Student: What is the target, and where does the binder sit on it?

Tutor: It is a bacterial HicB family antitoxin from a type II toxin-antitoxin system. The site spans strands, a helix and nearby loops, mixing hydrophobic and polar side chains with many acidic ones.

Student: Here is the target sequence: MKIFTAIVERDSDTKLYVGYVPGFPGAHSQAESLDELQENLREVIEMLLEDEDLAFETEFVGTQQIAIQ

And the 92-residue minibinder starts as: MSKIEKEMLEEIEYYYRSIMKSKIIIEGLVELLKRGNENLVRRIIALNFKTVRRLIEREVKDEKIKERLFKRIEELEEKVFEEAKKEFEAQN

Folding the sequences together gives this model.
Amino acid sequence: MKIFTAIVERDSDTKLYVGYVPGFPGAHSQAESLDELQENLREVIEMLLEDEDLAFETEFVGTQQIAIQ
Amino acid sequence: MSKIEKEMLEEIEYYYRSIMKSKIIIEGLVELLKRGNENLVRRIIALNFKTVRRLIEREVKDEKIKERLFKRIEELEEKVFEEAKKEFEAQN
């Protein structure tokens, strides 16, 4: 089982959810719901993994919360 | 133009604008172009419009309206591809 972490943002104009996998070019999608976004991302990631020339530019290590007073 | 066609055109435009203003999306497509993967880039662009295509199939009954809406999506998919290609060429 392979697990990928996507960063998900919501476009303030269109209200669409936009998601991408850090360091994985082309692993992005958009949808009107988080469930649709996840399905779309799965399809894109599966498509990208079929290409044997894949190279990850970075290693995902996590997220950090930064507080500003 | 009918109300449903106007609403669907607006929805199509939202998907297009969201792609075109995302630096992450466009740069990802450019990286794939650098690797020579034009067919993959076109497939990824098409997947970005999959949700609005499903919406049109579900909500629009008139076949002539549906045909015009799908043609508009195809036009915008080509514009996304040309923008990625333009950016790719600007970096080389």
């Amino acid at each position: 089982m392979k697990i990928f972490t996507a960063i998900v943002e919501r476009d303030s104009d269109t209200k669409l959810y936009v998601g991408y996998v850090p360091g994985f070019p082309g692993a992005h999608s958009q949808a009107e719901s988080l469930d649709e976004l996840q399905e779309n991302l799965r399809e894109v990631i599966e498509m990208l993994l079929e290409d044997e020339d894949l190279a990850f530019e970075t290693e995902f290590v996590g997220t950090q919360q930064i507080a500003i007073q | 133009m009918s109300k449903i066609e106007k609403e669907m055109l607006e929805e199509i435009e939202y998907y297009y604008r969201s792609i075109m203003k995302s630096k992450i999306i466009i740069e990802g497509l450019v990286e794939l172009l650098k690797r020579g993967n034009e067919n993959l880039v076109r497939r990824i662009i098409a997947l970005n419009f999959k949700t609005v295509r499903r919406l049109i199939e579900r909500e629009v009954k008139d076949e002539k309206i549906k045909e015009r809406l799908f043609k508009r999506i195809e036009e915008l998919e080509e514009k996304v591809f040309e923008e990625a290609k333009k950016e790719f060429e600007a970096q080389n």

How do they meet?

Tutor: Binder helix 1 lies by target D11 to L16 and Q30, helix 2 by target P25 and H28, and helix 3 along the target helix bearing V44 and M47. All structures and binding effects here are computed predictions, not laboratory measurements.

Student: With the start as our working design, what does the binder mutation E31K do?

Tutor: Predicted binding stays about the same. Binder E31 touches target P25 and sits near the like-charged E57. Lysine keeps the P25 contact and forms a salt bridge with E57, but that attractive pairing brings no net gain, so it is not kept.

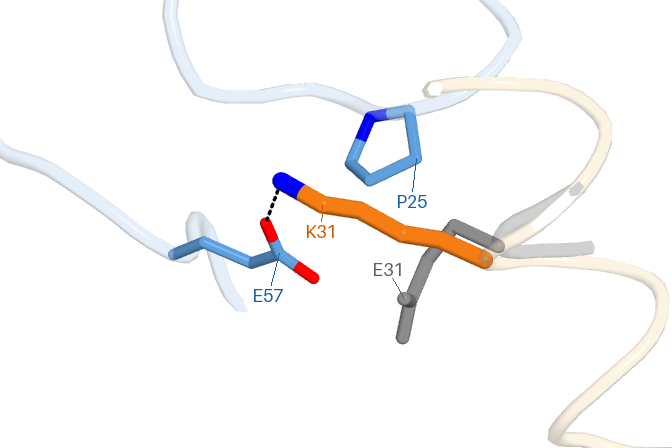
Binder E31K beside target P25 and E57, with the old side chain gray, the new one orange and target residues blue. The close-ups each come from a single predicted structure, whose polar contacts are dashed; the text counts only contacts that most of the models share.

Student: And the combination K21R/E31K?

Tutor: Again, there is no real change in predicted binding. Arginine bridges to target D11 and D13 just as binder K21 does, and K31 again pairs with target E57. The working design remains the start.

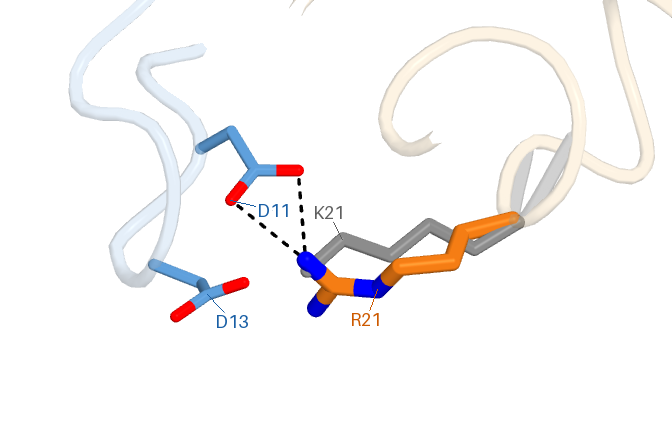
Binder K21R with target D11 and D13.

Student: What about R43Y on helix 3?

Tutor: Predicted binding is weaker. Binder R43 rests against target M47, a contact its long, flexible side chain may suit better than a rigid ring. This variant cannot be placed reliably on the target, however, so that is only a guess.

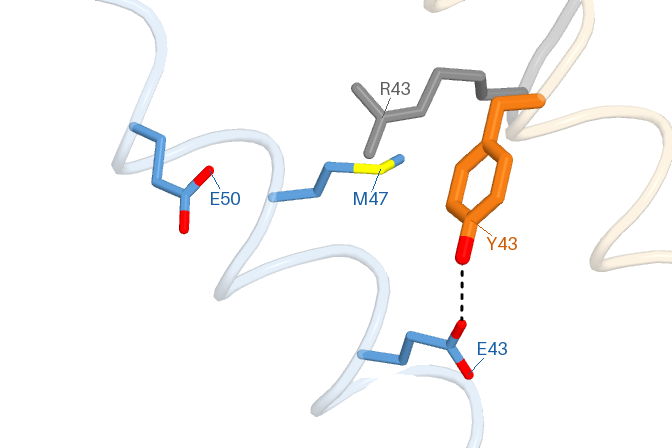
Binder R43Y with target E43, M47 and E50.

Student: How does L40A/R43G fare?

Tutor: It gives weaker predicted binding. Binder L40 covers target M47 and L48, and R43 also leans on M47. Shortening both probably uncovers that hydrophobic patch, and glycine may loosen the helix. There is no dependable structure to check, and neither mutation is isolated.

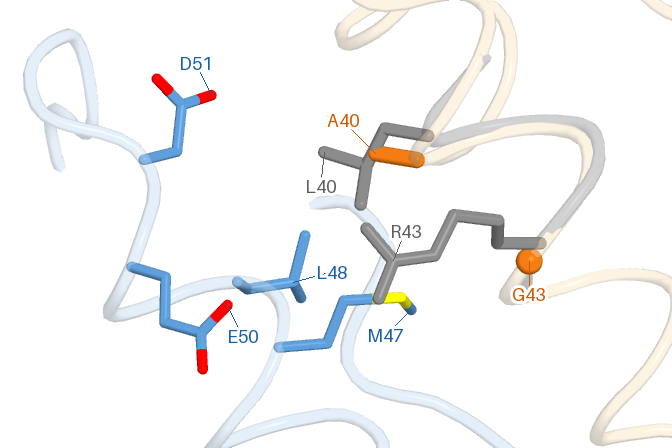
Binder L40A/R43G with target M47, L48, E50 and D51.

Student: What happens with R35A/I44V?

Tutor: Predicted binding holds level. Alanine gives up the hydrogen bond from binder R35 to the backbone of target A55. Valine keeps I44's contact with target G26, and meets M47 in place of H28 and V44. The pair is tolerated but not adopted.

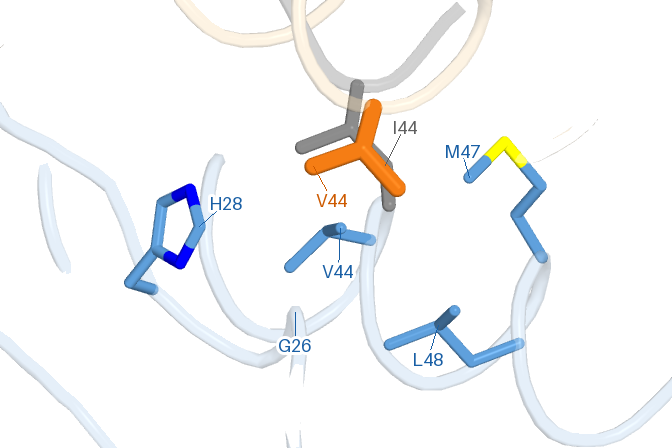
Binder I44V with target G26, H28, V44, M47 and L48.

Student: And I25F on helix 2?

Tutor: Predicted binding is stronger, and this becomes the working design. Both side chains lie against target H28, but an aromatic ring may fit the flat histidine better. The neighbours adjust too: binder L29 and I44 leave H28, while binder N48 settles against it and hydrogen-bonds to its backbone. Some of the benefit may therefore be indirect.

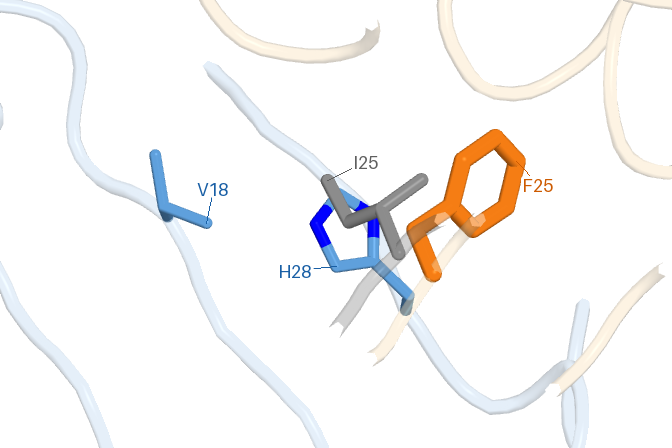
Binder I25F with target V18 and H28.

Student: With F25 in place, what does K21R do alone?

Tutor: It leaves predicted binding essentially unchanged. The salt bridges to target D11 and D13 persist, with some added packing against D13. Either positive side chain seems to serve, and K21 stays.

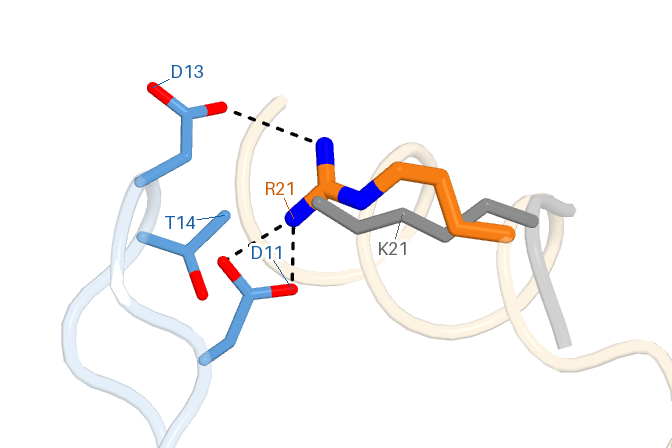
Binder K21R with target D11, D13 and T14.

Student: What about Y15F/K21R?

Tutor: This variant matches the working design in predicted binding and is not kept. Like binder Y15, phenylalanine touches target L16 and Q30 and has a backbone hydrogen bond with Q30, while R21 preserves the salt bridges. The tyrosine hydroxyl appears dispensable here.

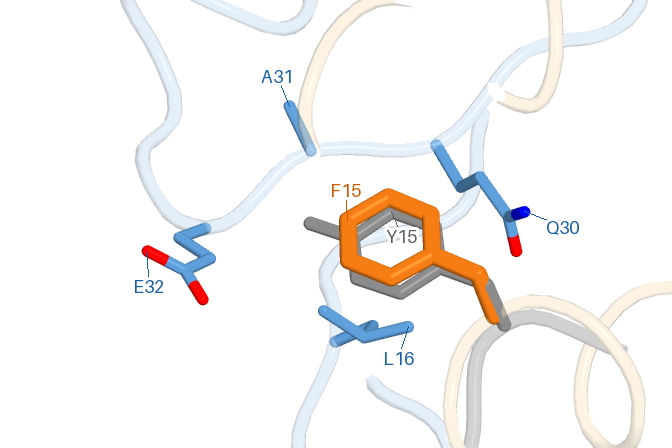
Binder Y15F with target L16, Q30, A31 and E32.

Student: And Y15M/L47Y?

Tutor: Predicted binding comes out weaker. Methionine still reaches target L16 and Q30, but the backbone hydrogen bond with Q30 goes, as do contacts from binder I19 and N48 to that residue. Y47 keeps leucine's contacts with target E43, V44 and M47, adding N40 and a hydrogen bond to E43. The losses around Q30 may outweigh those gains, though either mutation could be responsible.

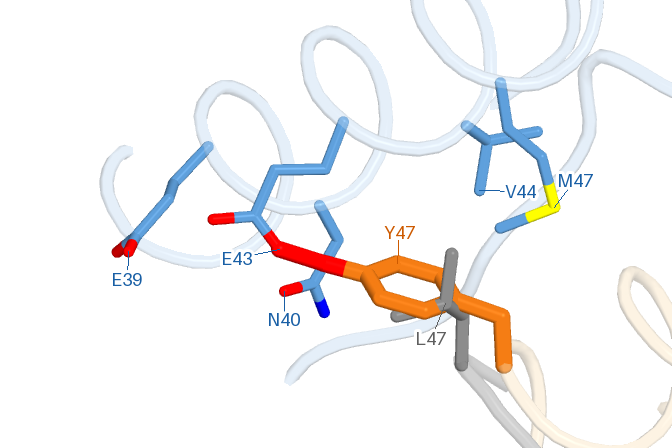
Binder L47Y with target E39, N40, E43, V44 and M47.

Student: How does Y15L/R54V compare?

Tutor: Its predicted binding is weaker than the working design's. Leucine touches target Q30 but loses tyrosine's L16 contact and the backbone hydrogen bond. Valine removes the salt bridges from binder R54 to target E36 and E39. Both losses are plausible costs, and I cannot separate them.

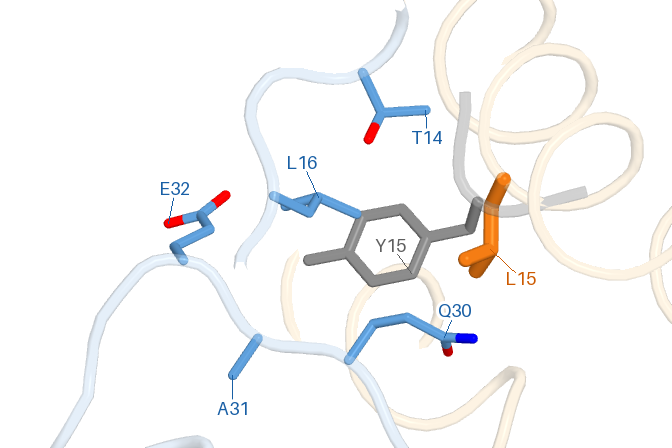
Binder Y15L with target T14, L16, Q30, A31 and E32.

Student: What if the pair is Y15L/F25S?

Tutor: That also makes predicted binding weaker. Here L15 reaches both target L16 and Q30, still without the backbone hydrogen bond, and binder S18 and I19 lose contacts with Q30. Serine remains against target H28 but offers far less surface than phenylalanine. Losing either ring could matter.

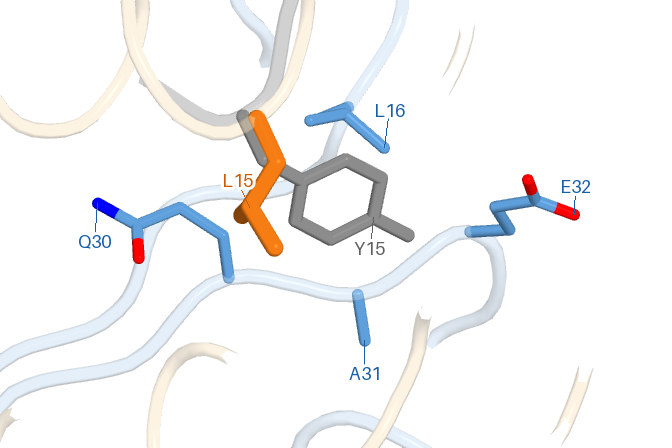
Binder Y15L with target L16, Q30, A31 and E32.

Student: What does K21Y/N48T do?

Tutor: Binding is predicted to be weaker. In the working design, K21 pairs with target D11 and D13, and N48 hydrogen-bonds with target H28 and Q30. Tyrosine lacks the charge and threonine lacks the amide, so both sets of interactions could suffer. The modelled complex is too uncertain to show what replaces them.

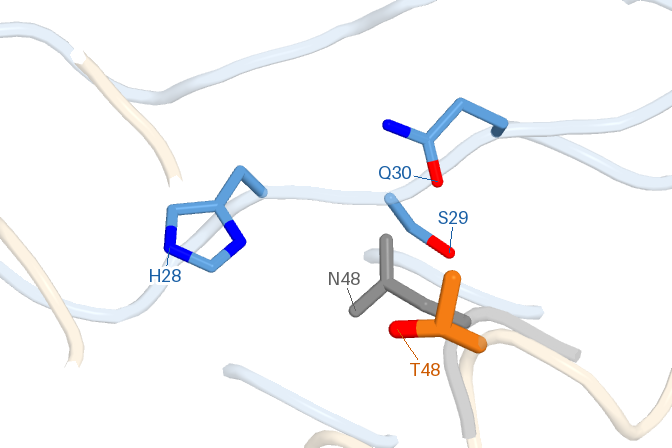
Binder N48T with target H28, S29 and Q30.

Student: And F25W/N48R?

Tutor: Weaker predicted binding is the result here too. Tryptophan keeps the contact with target H28 and extends to G26. Arginine touches H28 and hydrogen-bonds to target Q30, but loses asparagine's hydrogen bonds to H28, and binder Y15 loses its backbone bond with Q30. Perhaps the larger side chains crowd this strand, although neither is tested alone.

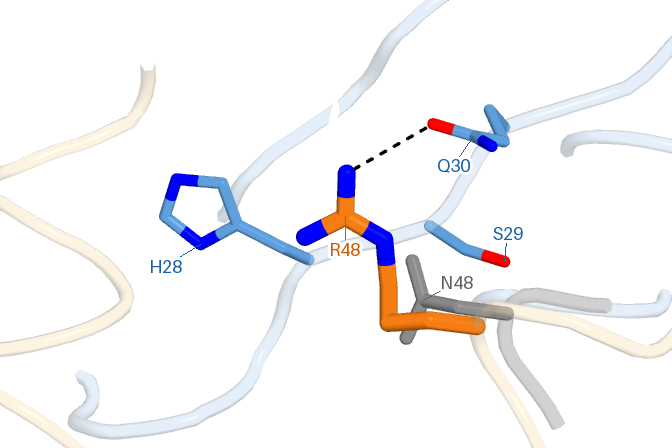
Binder N48R with target H28, S29 and Q30.

Student: What about Y14K/S18T on helix 1?

Tutor: Predicted binding is much stronger, and both mutations join F25 in the working design. Binder K14 lies against target T14, as the tyrosine does. Where binder S18 hydrogen-bonds to target Q30, threonine bonds to target T14 and fits against D11 and Q30. Its extra methyl group may fill a small gap, while lysine may suit the acidic surroundings. Binder R35 also regains its bond to the backbone of target A55. The credit belongs to the pair, and these modest shifts do not fully explain so large a gain.

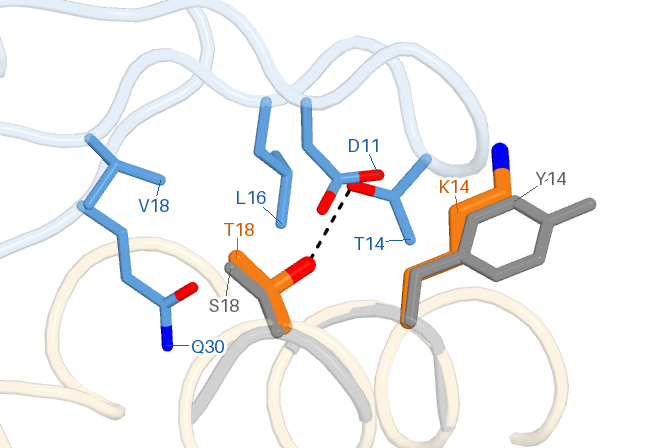
Binder Y14K/S18T with target D11, T14, L16, V18 and Q30.

Student: On that background, how does Y15I fare?

Tutor: It has weaker predicted binding. Isoleucine only grazes target L16 and Q30 and lacks tyrosine's backbone hydrogen bond. Binder T18 also loses target D11, and binder I19 loses Q30. This mutation isolates position 15: with phenylalanine tolerated, and methionine and leucine appearing only in losing variants, it suggests that an aromatic ring helps seat helix 1.

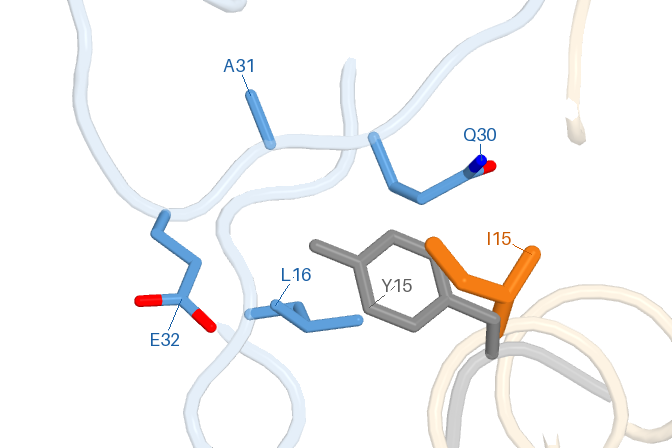
Binder Y15I with target L16, Q30, A31 and E32.

Student: What happens with N37K/T51S?

Tutor: The pair makes predicted binding stronger, and both are carried forward. Binder N37, in a loop, hydrogen-bonds to target D51. Lysine instead forms salt bridges with target D51 and D53 and lies along D51 and L54. Binder S51 keeps threonine's hydrogen bond to target N40 and its contact with A31, but leaves target E32, which binder Y15 now rests against. Matching the acidic loop's charge is an appealing explanation, but the serine may contribute too.

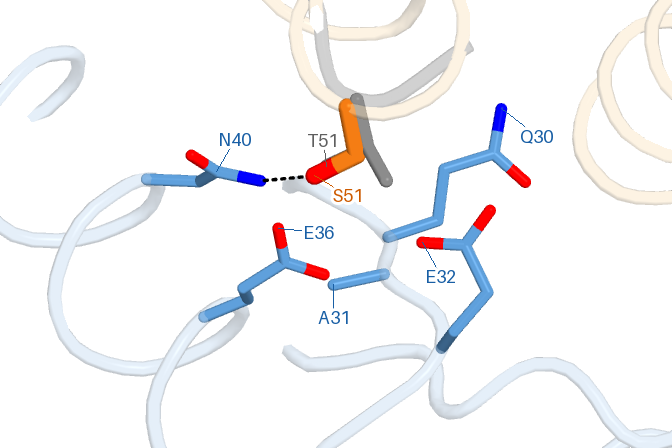
Binder T51S with target Q30, A31, E32, E36 and N40.

Student: And F25L/I44S?

Tutor: Predicted binding becomes weaker. Leucine keeps the contact with target H28 and adds V18, though without a ring. Binder I44 touches target G26 and M47, whereas serine hydrogen-bonds to the G26 backbone and leaves M47. Since valine is tolerated at position 44 in another variant, lost hydrophobic surface is a plausible cost, but so is losing F25.

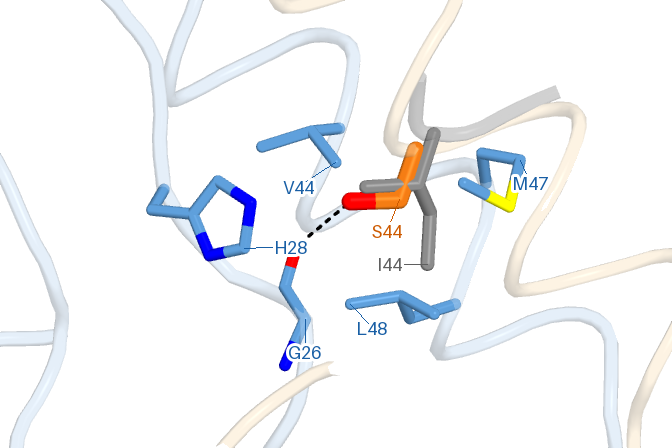
Binder I44S with target G26, H28, V44, M47 and L48.

Student: What does L32V do?

Tutor: Predicted binding is much the same. Binder L32 spans target P25 and L54, while the shorter valine reaches only P25. Contacts gained elsewhere, such as binder I44 with target L48, may compensate. The working design keeps leucine.

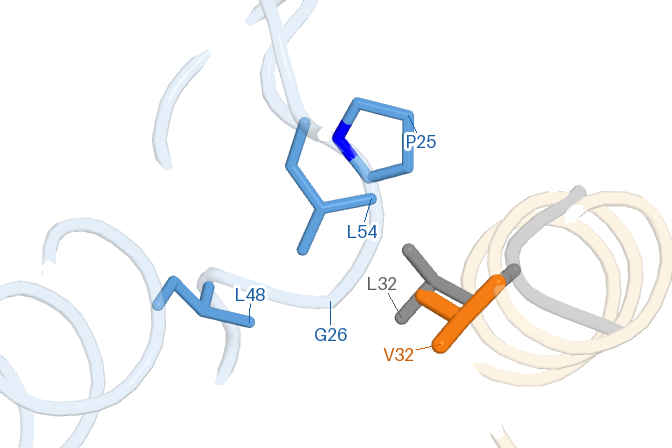
Binder L32V with target P25, G26, L48 and L54.

Student: Which design is best overall?

Tutor: The one carrying Y14K/S18T/I25F/N37K/T51S, whose predicted binding is much stronger than the start's and whose interface is modelled with confidence. Its sequence is: MSKIEKEMLEEIEKYYRTIMKSKIFIEGLVELLKRGKENLVRRIIALNFKSVRRLIEREVKDEKIKERLFKRIEELEEKVFEEAKKEFEAQN

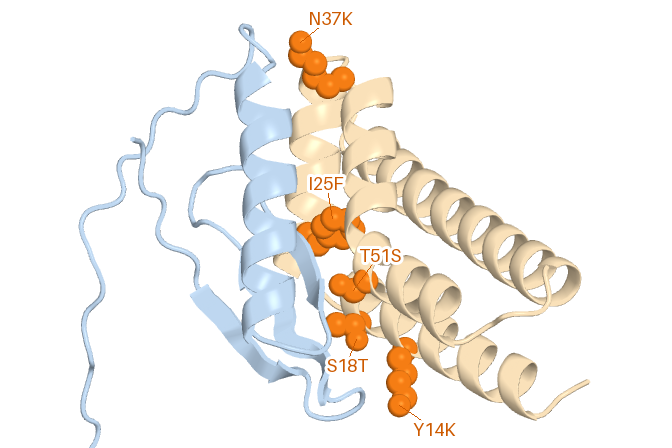
The whole final complex, with the target pale blue, the binder pale orange and side chains that differ from the start as orange spheres.

Student: So what does this target want from a binder?

Tutor: At the centre, the predictions favor aromatic rings: tyrosine or phenylalanine at binder position 15, against target L16 and Q30, and phenylalanine at 25, against target H28. Compact polar side chains supply hydrogen bonds around them, with binder N48 reaching target H28 and Q30, binder T18 reaching target T14, and binder S51 reaching target N40. Binder L40, I44 and L47, together with R43, cover the hydrophobic patch around target M47.

At the acidic edges, the favored design places positive charge: binder K21 by target D11 and D13, binder K37 by target D51 and D53, and binder R54 by target E36. The support for K14 with T18, and for K37 with S51, applies to each as a pair.

The predictions argue against aliphatic residues at binder position 15 and tyrosine at 43. Less certainly, because those mutations come in pairs, they also discourage replacing N48 or F25, or cutting positions 40, 43 and 44 down to very small side chains. An added salt bridge need not strengthen predicted binding, as E31K shows, so judge each new contact by what happens to the rest of the interface.